# Nanobody substitutions against p063

Target, p063: MNRIVASAVRYNGITFSMPAPARHSDILRPLYDLSETTAICCEQGFLTDTGEFLGRIGAKQLVKDMSQPTIRDTHRTELFSEDLW

Starting nanobody, numbered sequentially: QVQLVESGGGVVQPGRSLRLSCAASGSTSGIYAMGWYRQAPGKQRELVASIRIESGSTNYADSVKGRFTISRDNSKNTMYLQMNSLKPEDTAVYYCYALVDGSTSSGRDDMINYWGQGTQVTVSS

Predicted starting complex, target first:
Amino acid sequence: MNRIVASAVRYNGITFSMPAPARHSDILRPLYDLSETTAICCEQGFLTDTGEFLGRIGAKQLVKDMSQPTIRDTHRTELFSEDLW
Amino acid sequence: QVQLVESGGGVVQPGRSLRLSCAASGSTSGIYAMGWYRQAPGKQRELVASIRIESGSTNYADSVKGRFTISRDNSKNTMYLQMNSLKPEDTAVYYCYALVDGSTSSGRDDMINYWGQGTQVTVSS
């Protein structure tokens, strides 16, 4: 089944992720210390259980399409990790 | 939500100075870092200068070091970029950014990067 399982960011083809219940701040704080440009200019998103990276818009659509349970609906078109866990 | 408004861009001759301002408004208590990127025609967006809010620690691109100074008013959410000894290669659209740590807001929001609309700086004789 295709569903969201991790918070992730992607920069220059490299995905940095942490599984639920991690939030993007858990990834981005240490990433900023290592490389500011990576943290600032990355695409924020999520990983699926098949290992695919989706941006916040694509991830929102996947959650809708697969009826994945959410605990909040904070934004009309973008998924946030607080929506899931 | 954070809104960023840049000002201070313009057209100047080489060797002159400009000061850019970036005013942040909205849910600004969670701002983790702020800074400036620039993009010249046909080039990728590049770091100019950044400041970590908690520590005040700064970082500069090598191409501007010694000429540009980033600063922040600690009582306001306004950041400045003083640009001295401007060169034609400094010509670009300058974008203010903020990295906002949502964990310090009223909820458990994600960390989010925000960008301003950009302000044009043109250095030409």

All structures and substitution effects here are inferred from computed predictions, not measured.

## Tyr97Trp/Ser103Tyr/Met111Tyr

Mutant: Tyr97Trp/Ser103Tyr/Met111Tyr; predicted classification: affinity-reducing, relative to the starting design, our incumbent. In CDR3, Met111 lies against target Ser25, Leu28 and Arg29, but tyrosine packs only against Leu28, perhaps being too rigid for that space. Trp97 adds contact with target Tyr32, while Tyr103 merely grazes the target.

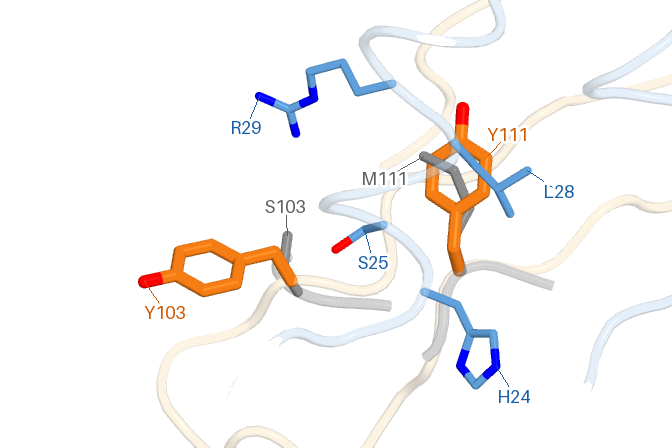
Met111Tyr and Ser103Tyr near target Ser25, Leu28 and Arg29, with old side chains gray, new ones orange and target residues blue. The close-ups each come from a single predicted structure, whose polar contacts are dashed; the text goes by what most predictions agree on, which may be fewer bonds.

## Asp101Tyr/Arg108Trp/Met111Gln/Asn113Ser

In terms of predicted binding, this mutant is a big step backward from the incumbent. No reliable complex emerges, so we can only consider what is replaced. That includes Asp101's salt bridge to target Arg29, which tyrosine cannot make, and Asn113's hydrogen bonds to target Gln44 and the Ile40 backbone.

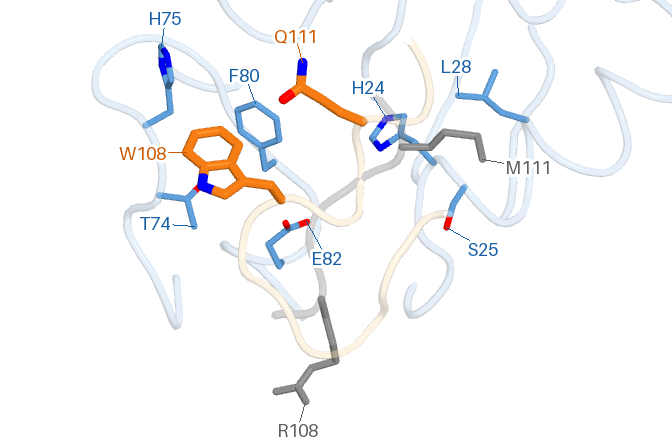
Met111Gln and Arg108Trp with target Ser25, Leu28, His75 and Phe80.

## Arg52Tyr/Tyr97Phe/Leu99His/Ile112Leu

Following these substitutions, the target is expected to be bound far worse than by the incumbent. The pose is uncertain. CDR2's Arg52 normally pairs with target Asp33, and Tyr97 and Leu99 cover target Ile40. Removing that charge and putting polar histidine against a hydrophobic side chain could both hurt.

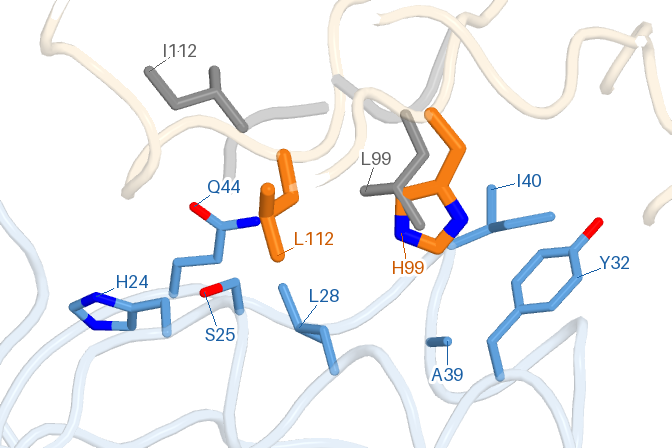
Ile112Leu and Leu99His with target Leu28, Tyr32 and Ile40.

## Tyr32Phe/Arg52Gly/Gly107Ala

Bearing Tyr32Phe/Arg52Gly/Gly107Ala, the binder is predicted to bind less strongly. Gly52 gives up both the salt bridge to target Asp33 and the packing on target Tyr32, a plausible cause. In CDR1, Phe32 still meets target Tyr32 but loses Arg29. Ala107, like the glycine, only brushes target Glu82.

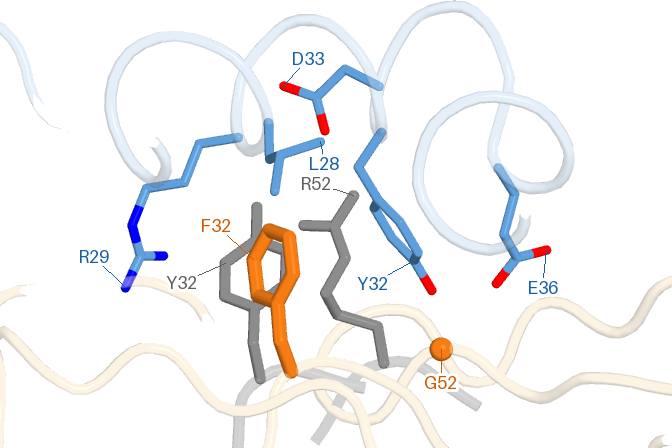
Tyr32Phe and Arg52Gly with target Arg29, Tyr32, Asp33 and Glu36.

## Tyr32Asn/Tyr97Arg/Asp110Glu/Ile112Thr

What this set does to modelled binding is weaken it sharply, leaving no dependable pose. Two contacting rings become polar side chains. Asp110 also holds target His24, Arg56 and Ser81, and although glutamate keeps the charge, its extra length may not fit.

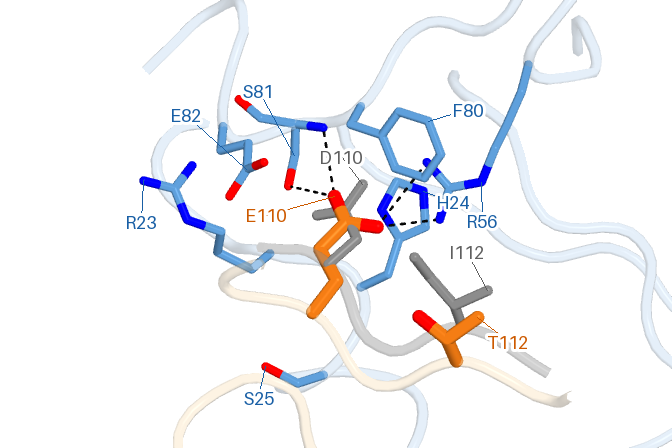
Asp110Glu and Ile112Thr with target His24, Arg56, Phe80 and Ser81.

## Tyr32Lys/Arg52Lys

Mutant: Tyr32Lys/Arg52Lys; predicted classification: affinity-reducing. Lys32 makes no lasting contact where the ring lay against target Arg29 and Tyr32. Lys52 still touches target Tyr32 but misses the salt bridge to Asp33, suggesting that positive charge alone cannot replace arginine's reach and shape.

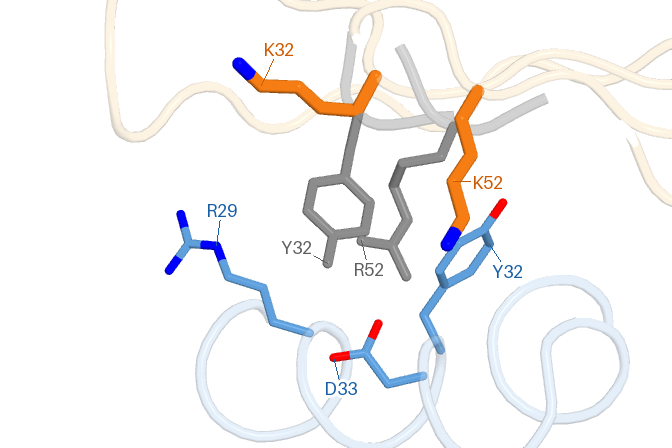
Arg52Lys and Tyr32Lys with target Arg29, Tyr32 and Asp33.

## Leu99Phe/Val100Tyr/Asp109Gly

In terms of predicted binding, this mutant improves on the incumbent, and it is carried forward. Leu99 touches only target Ile40, whereas the broader Phe99 also covers Tyr32 and Ala39. Gly109 removes a negative charge beside target Glu82 and forms backbone hydrogen bonds with His24 and Ser25. Either could help. Position 100 has no stable contact before or after.

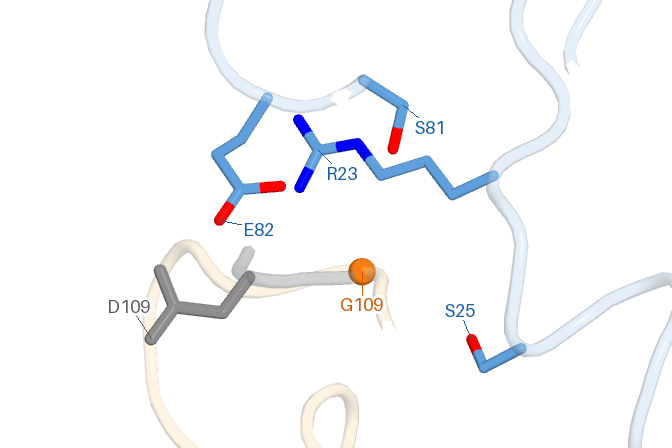
Asp109Gly with target Arg23, Ser25, Ser81 and Glu82.

## Ala33Gln/Asp101Asn/Asp110Leu/Met111Arg

Following these substitutions, the target should be bound much worse than by the incumbent, and the prediction settles on no clear pose. Asn101 lacks the charge that pairs with target Arg29. Arg111 puts a charge where methionine meets target Leu28, and Gln33 may crowd target Tyr32.

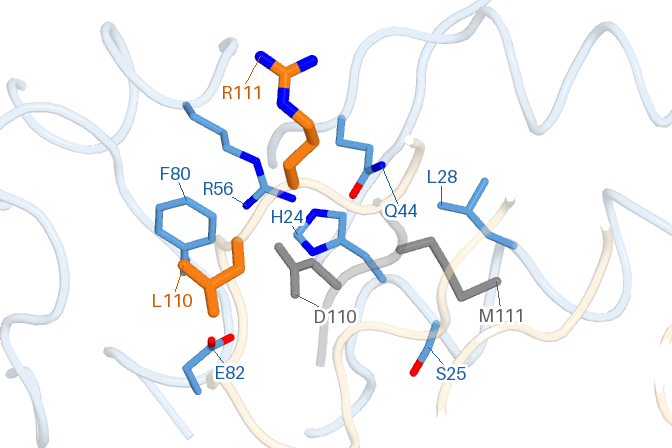
Met111Arg and Asp110Leu, laid onto the earlier pose, with target Leu28, Arg56 and Phe80.

## Ile53Ser/Glu54Ala/Gly102Ser/Ile112Ser

Bearing these substitutions, the binder is predicted to bind more strongly and becomes the incumbent. None of these CDR2 and CDR3 positions touches the target consistently, before or after. Binder Tyr32 gains a hydrogen bond to target Asp33 while others disappear, so the contacts do not explain the gain.

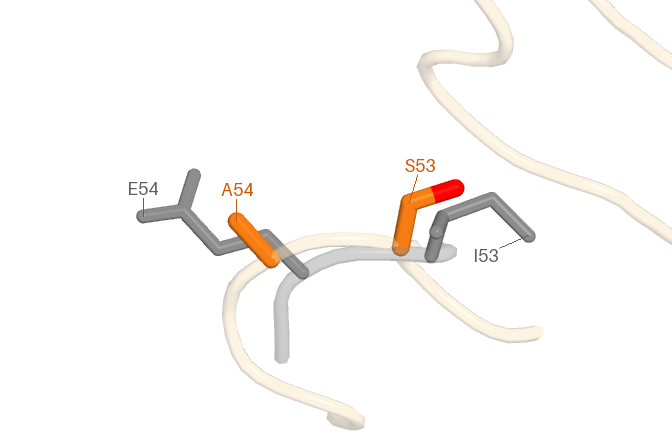
Ile53Ser and Glu54Ala, with no target residue near enough to draw.

## Ser102Gly/Gly109Asp/Ser112Ile

What these reversions do to predicted binding is weaken it greatly. Asp109 gains a salt bridge to target Arg23, but sits near the like-charged Glu82 and loses glycine's backbone bonds to His24 and Ser25. Ile112 picks up target Phe80, and Gly102 stays clear. The loop may be seated less well, though no single substitution can be blamed.

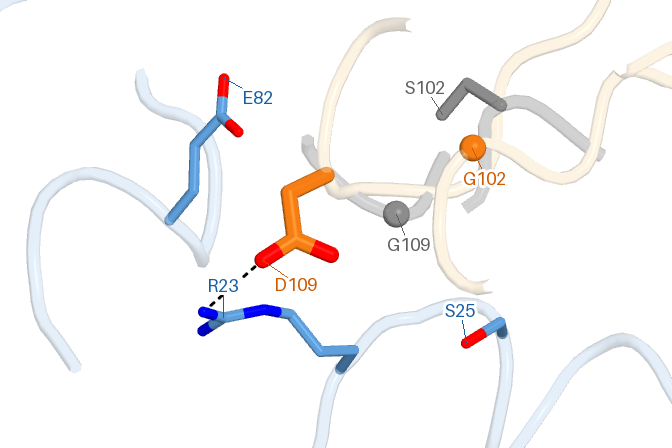
Gly109Asp and Ser102Gly with target Arg23, Ser25 and Glu82.

## Tyr32Asp/Ala33His

Mutant: Tyr32Asp/Ala33His; predicted classification: strongly affinity-reducing. Asp32 loses the ring's contacts with target Arg29, Tyr32 and Asp33. His33 hydrogen-bonds to target Tyr32, but the pose shifts, and binder Ser50 and Arg52 let go of target Glu36 and Asp33. The larger residue at 33 may be displacing its neighbors.

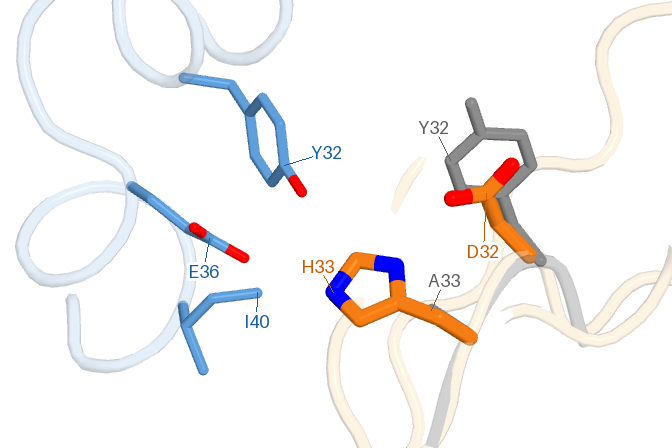
Ala33His and Tyr32Asp with target Tyr32, Glu36 and Ile40, the old binder laid onto the new pose.

## Phe99Met/Asp101Glu/Gly109Trp

In terms of computed binding, this mutant falls far behind the incumbent. Glu101 keeps the salt bridge to target Arg29, but Met99 loses target Ala39. Trp109 rests on target Arg23 and gives up the backbone bond to His24. A flexible chain may cover the helix less well than a ring, and tryptophan may be too bulky for the loop.

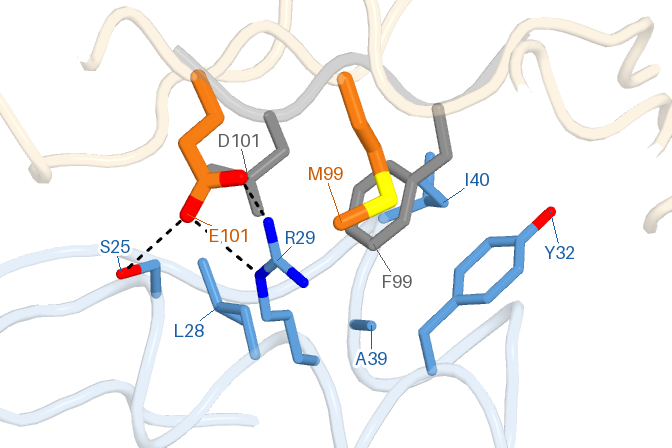
Phe99Met and Asp101Glu with target Arg29, Tyr32, Ala39 and Ile40.

## Tyr32Gln/Tyr97Thr

Following Tyr32Gln/Tyr97Thr, the target is expected to be bound far worse. Gln32 keeps none of the tyrosine's contacts with target Arg29, Tyr32 and Asp33. Thr97 still reaches target Ile40, but binder Phe99 slips off Ala39. Lost aromatic packing is the likely cost.

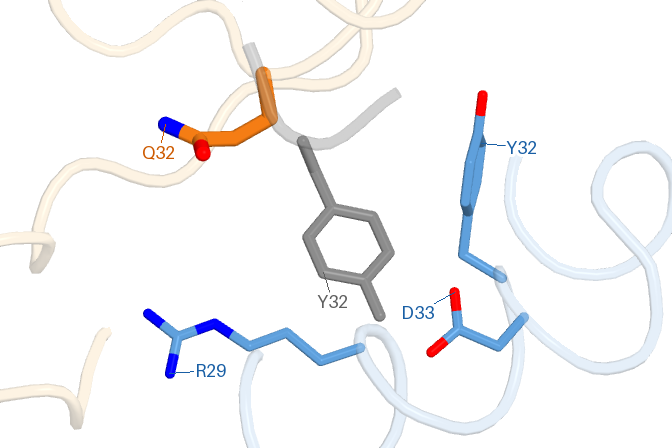
Tyr32Gln with target Arg29, Tyr32 and Asp33.

## Phe99Tyr/Gly109Asp

Bearing Phe99Tyr/Gly109Asp, the binder is predicted to bind more strongly and takes over as incumbent. Tyr99 keeps phenylalanine's contacts. Asp109, though still near target Glu82, now hydrogen-bonds to His24, Ser81 and the His24 and Ser25 backbone, while binder Arg108 reaches target Thr74 and His75. Gly109Asp also appeared in a much poorer mutant, so its value seems to depend on the surrounding loop.

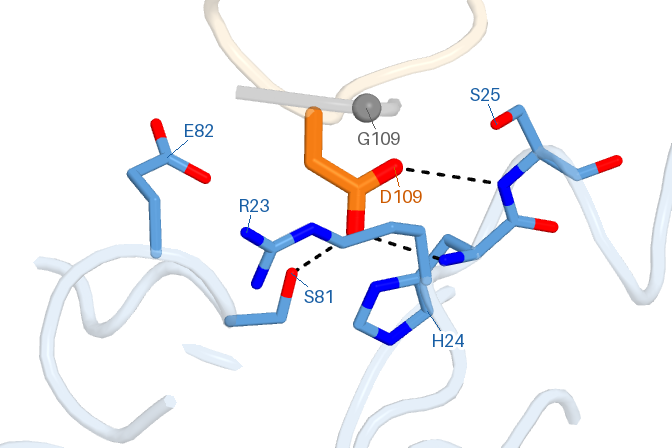
Gly109Asp with target Arg23, His24, Ser25, Ser81 and Glu82.

## Ser50Asn/Arg52Leu/Tyr99Phe/Asp101His

What this combination does to modelled binding is weaken it severely, with no trustworthy pose. Leu52 cannot form arginine's salt bridges to target Asp33 and Glu36, and His101 lacks the negative charge for target Arg29. These seem likelier causes than Phe99, which earlier incumbents carried.

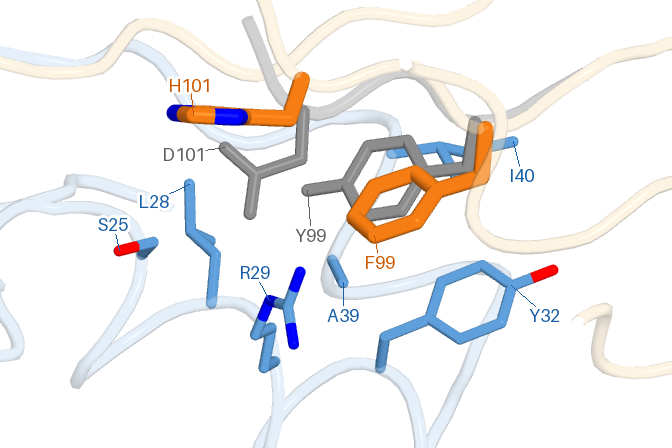
Tyr99Phe and Asp101His, laid onto the earlier pose, with target Arg29, Tyr32 and Ile40.

## Tyr32Phe/Ser50Arg

Mutant: Tyr32Phe/Ser50Arg; predicted classification: roughly affinity-neutral, so the incumbent stays. Phe32 loses the hydrogen bond to target Asp33 but keeps the packing on Arg29 and Tyr32, suggesting that the ring matters more than the hydroxyl. In CDR2, Arg50 forms a salt bridge to target Glu36 just as Arg52 loses its own, apparently an even trade.

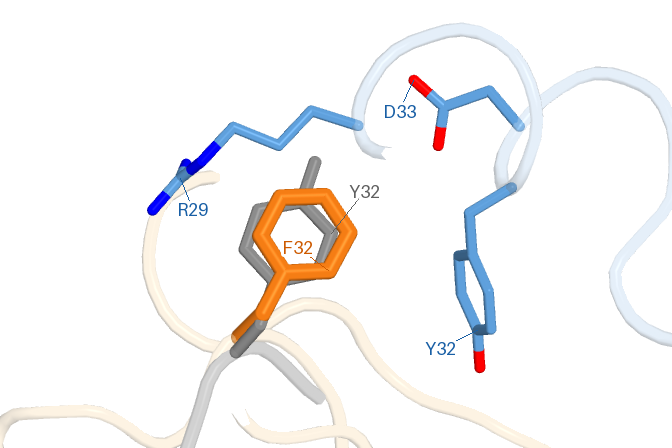
Tyr32Phe with target Arg29, Tyr32 and Asp33.

## Ala33Trp/Ser50Asp/Tyr99Lys/Gly107Ile

In terms of predicted binding, this mutant is a major step backward, and its placement is unresolved. Asp50 would put a negative charge where serine hydrogen-bonds to target Glu36. Lys99 replaces the ring covering target Ala39 and Ile40, and Trp33 may not fit against target Tyr32.

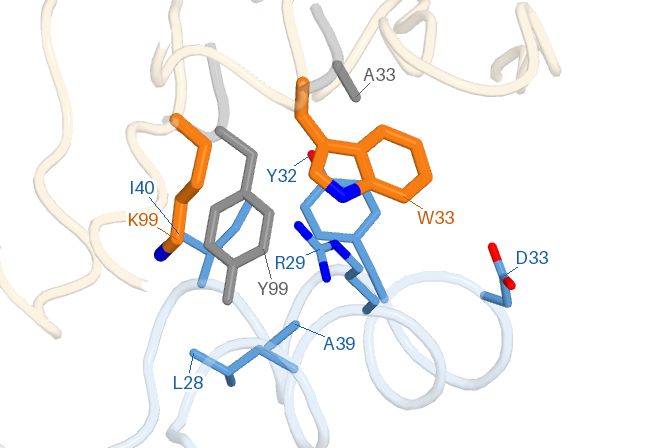
Tyr99Lys and Ala33Trp with target Tyr32, Ala39 and Ile40.

## Tyr99Leu/Tyr100Val

Following Tyr99Leu/Tyr100Val, which restores the starting residues, the target is expected to be bound far worse than by the incumbent. Leu99 keeps target Ile40 but loses Tyr32 and Ala39. Position 100 has no persistent contact either way, which points to the ring at 99, although an indirect role for Tyr100 remains possible.

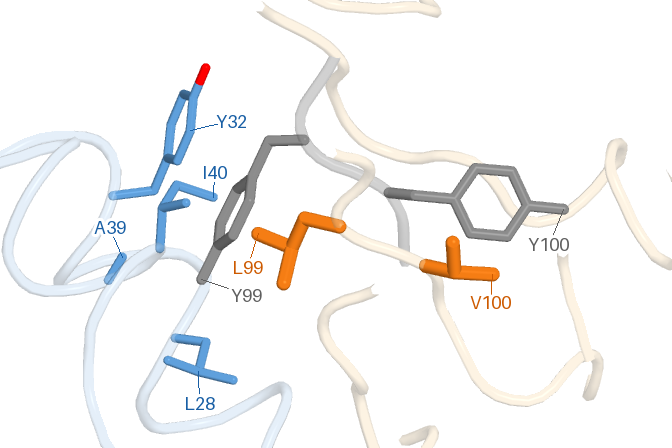
Tyr99Leu and Tyr100Val with target Leu28, Tyr32, Ala39 and Ile40.

## What the predictions favor against p063

The best design is the Phe99Tyr/Gly109Asp mutant, predicted to bind far better than the start. Its net changes are Ile53Ser/Glu54Ala/Leu99Tyr/Val100Tyr/Gly102Ser/Ile112Ser.

Final sequence: QVQLVESGGGVVQPGRSLRLSCAASGSTSGIYAMGWYRQAPGKQRELVASIRSASGSTNYADSVKGRFTISRDNSKNTMYLQMNSLKPEDTAVYYCYAYYDSSTSSGRDDMSNYWGQGTQVTVSS

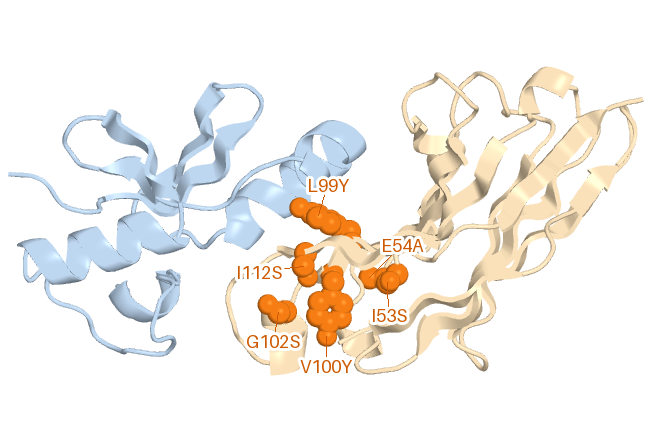
The final complex, with the target pale blue, the binder pale orange and side chains that differ from the start as orange spheres.

The predictions favor aromatic rings against the target's helical surface: binder position 32 on target Arg29 and Tyr32, and position 99 across target Tyr32, Ala39 and Ile40. Binder Tyr97 and framework Tyr37 and Trp115 also cover Ile40, and small Ala33 fits against target Tyr32.

Around that packing, they favor complementary charges: binder Arg52 for target Asp33 and Glu36, Asp101 for target Arg29, and Asp110 for target Arg56. Binder Ser50 and Asn59 hydrogen-bond to Glu36, while Met111 rests on target Ser25 and Leu28. Position 109 takes glycine or aspartate depending on context, apparently when it can bond to the target's His24 and Ser25 backbone.

The predictions argue against nonaromatic residues at 32 or 99, larger ones at 33, replacing Arg52 or Met111, and removing the charge at 101. Every substitution came with others, so these preferences are inferences from combinations.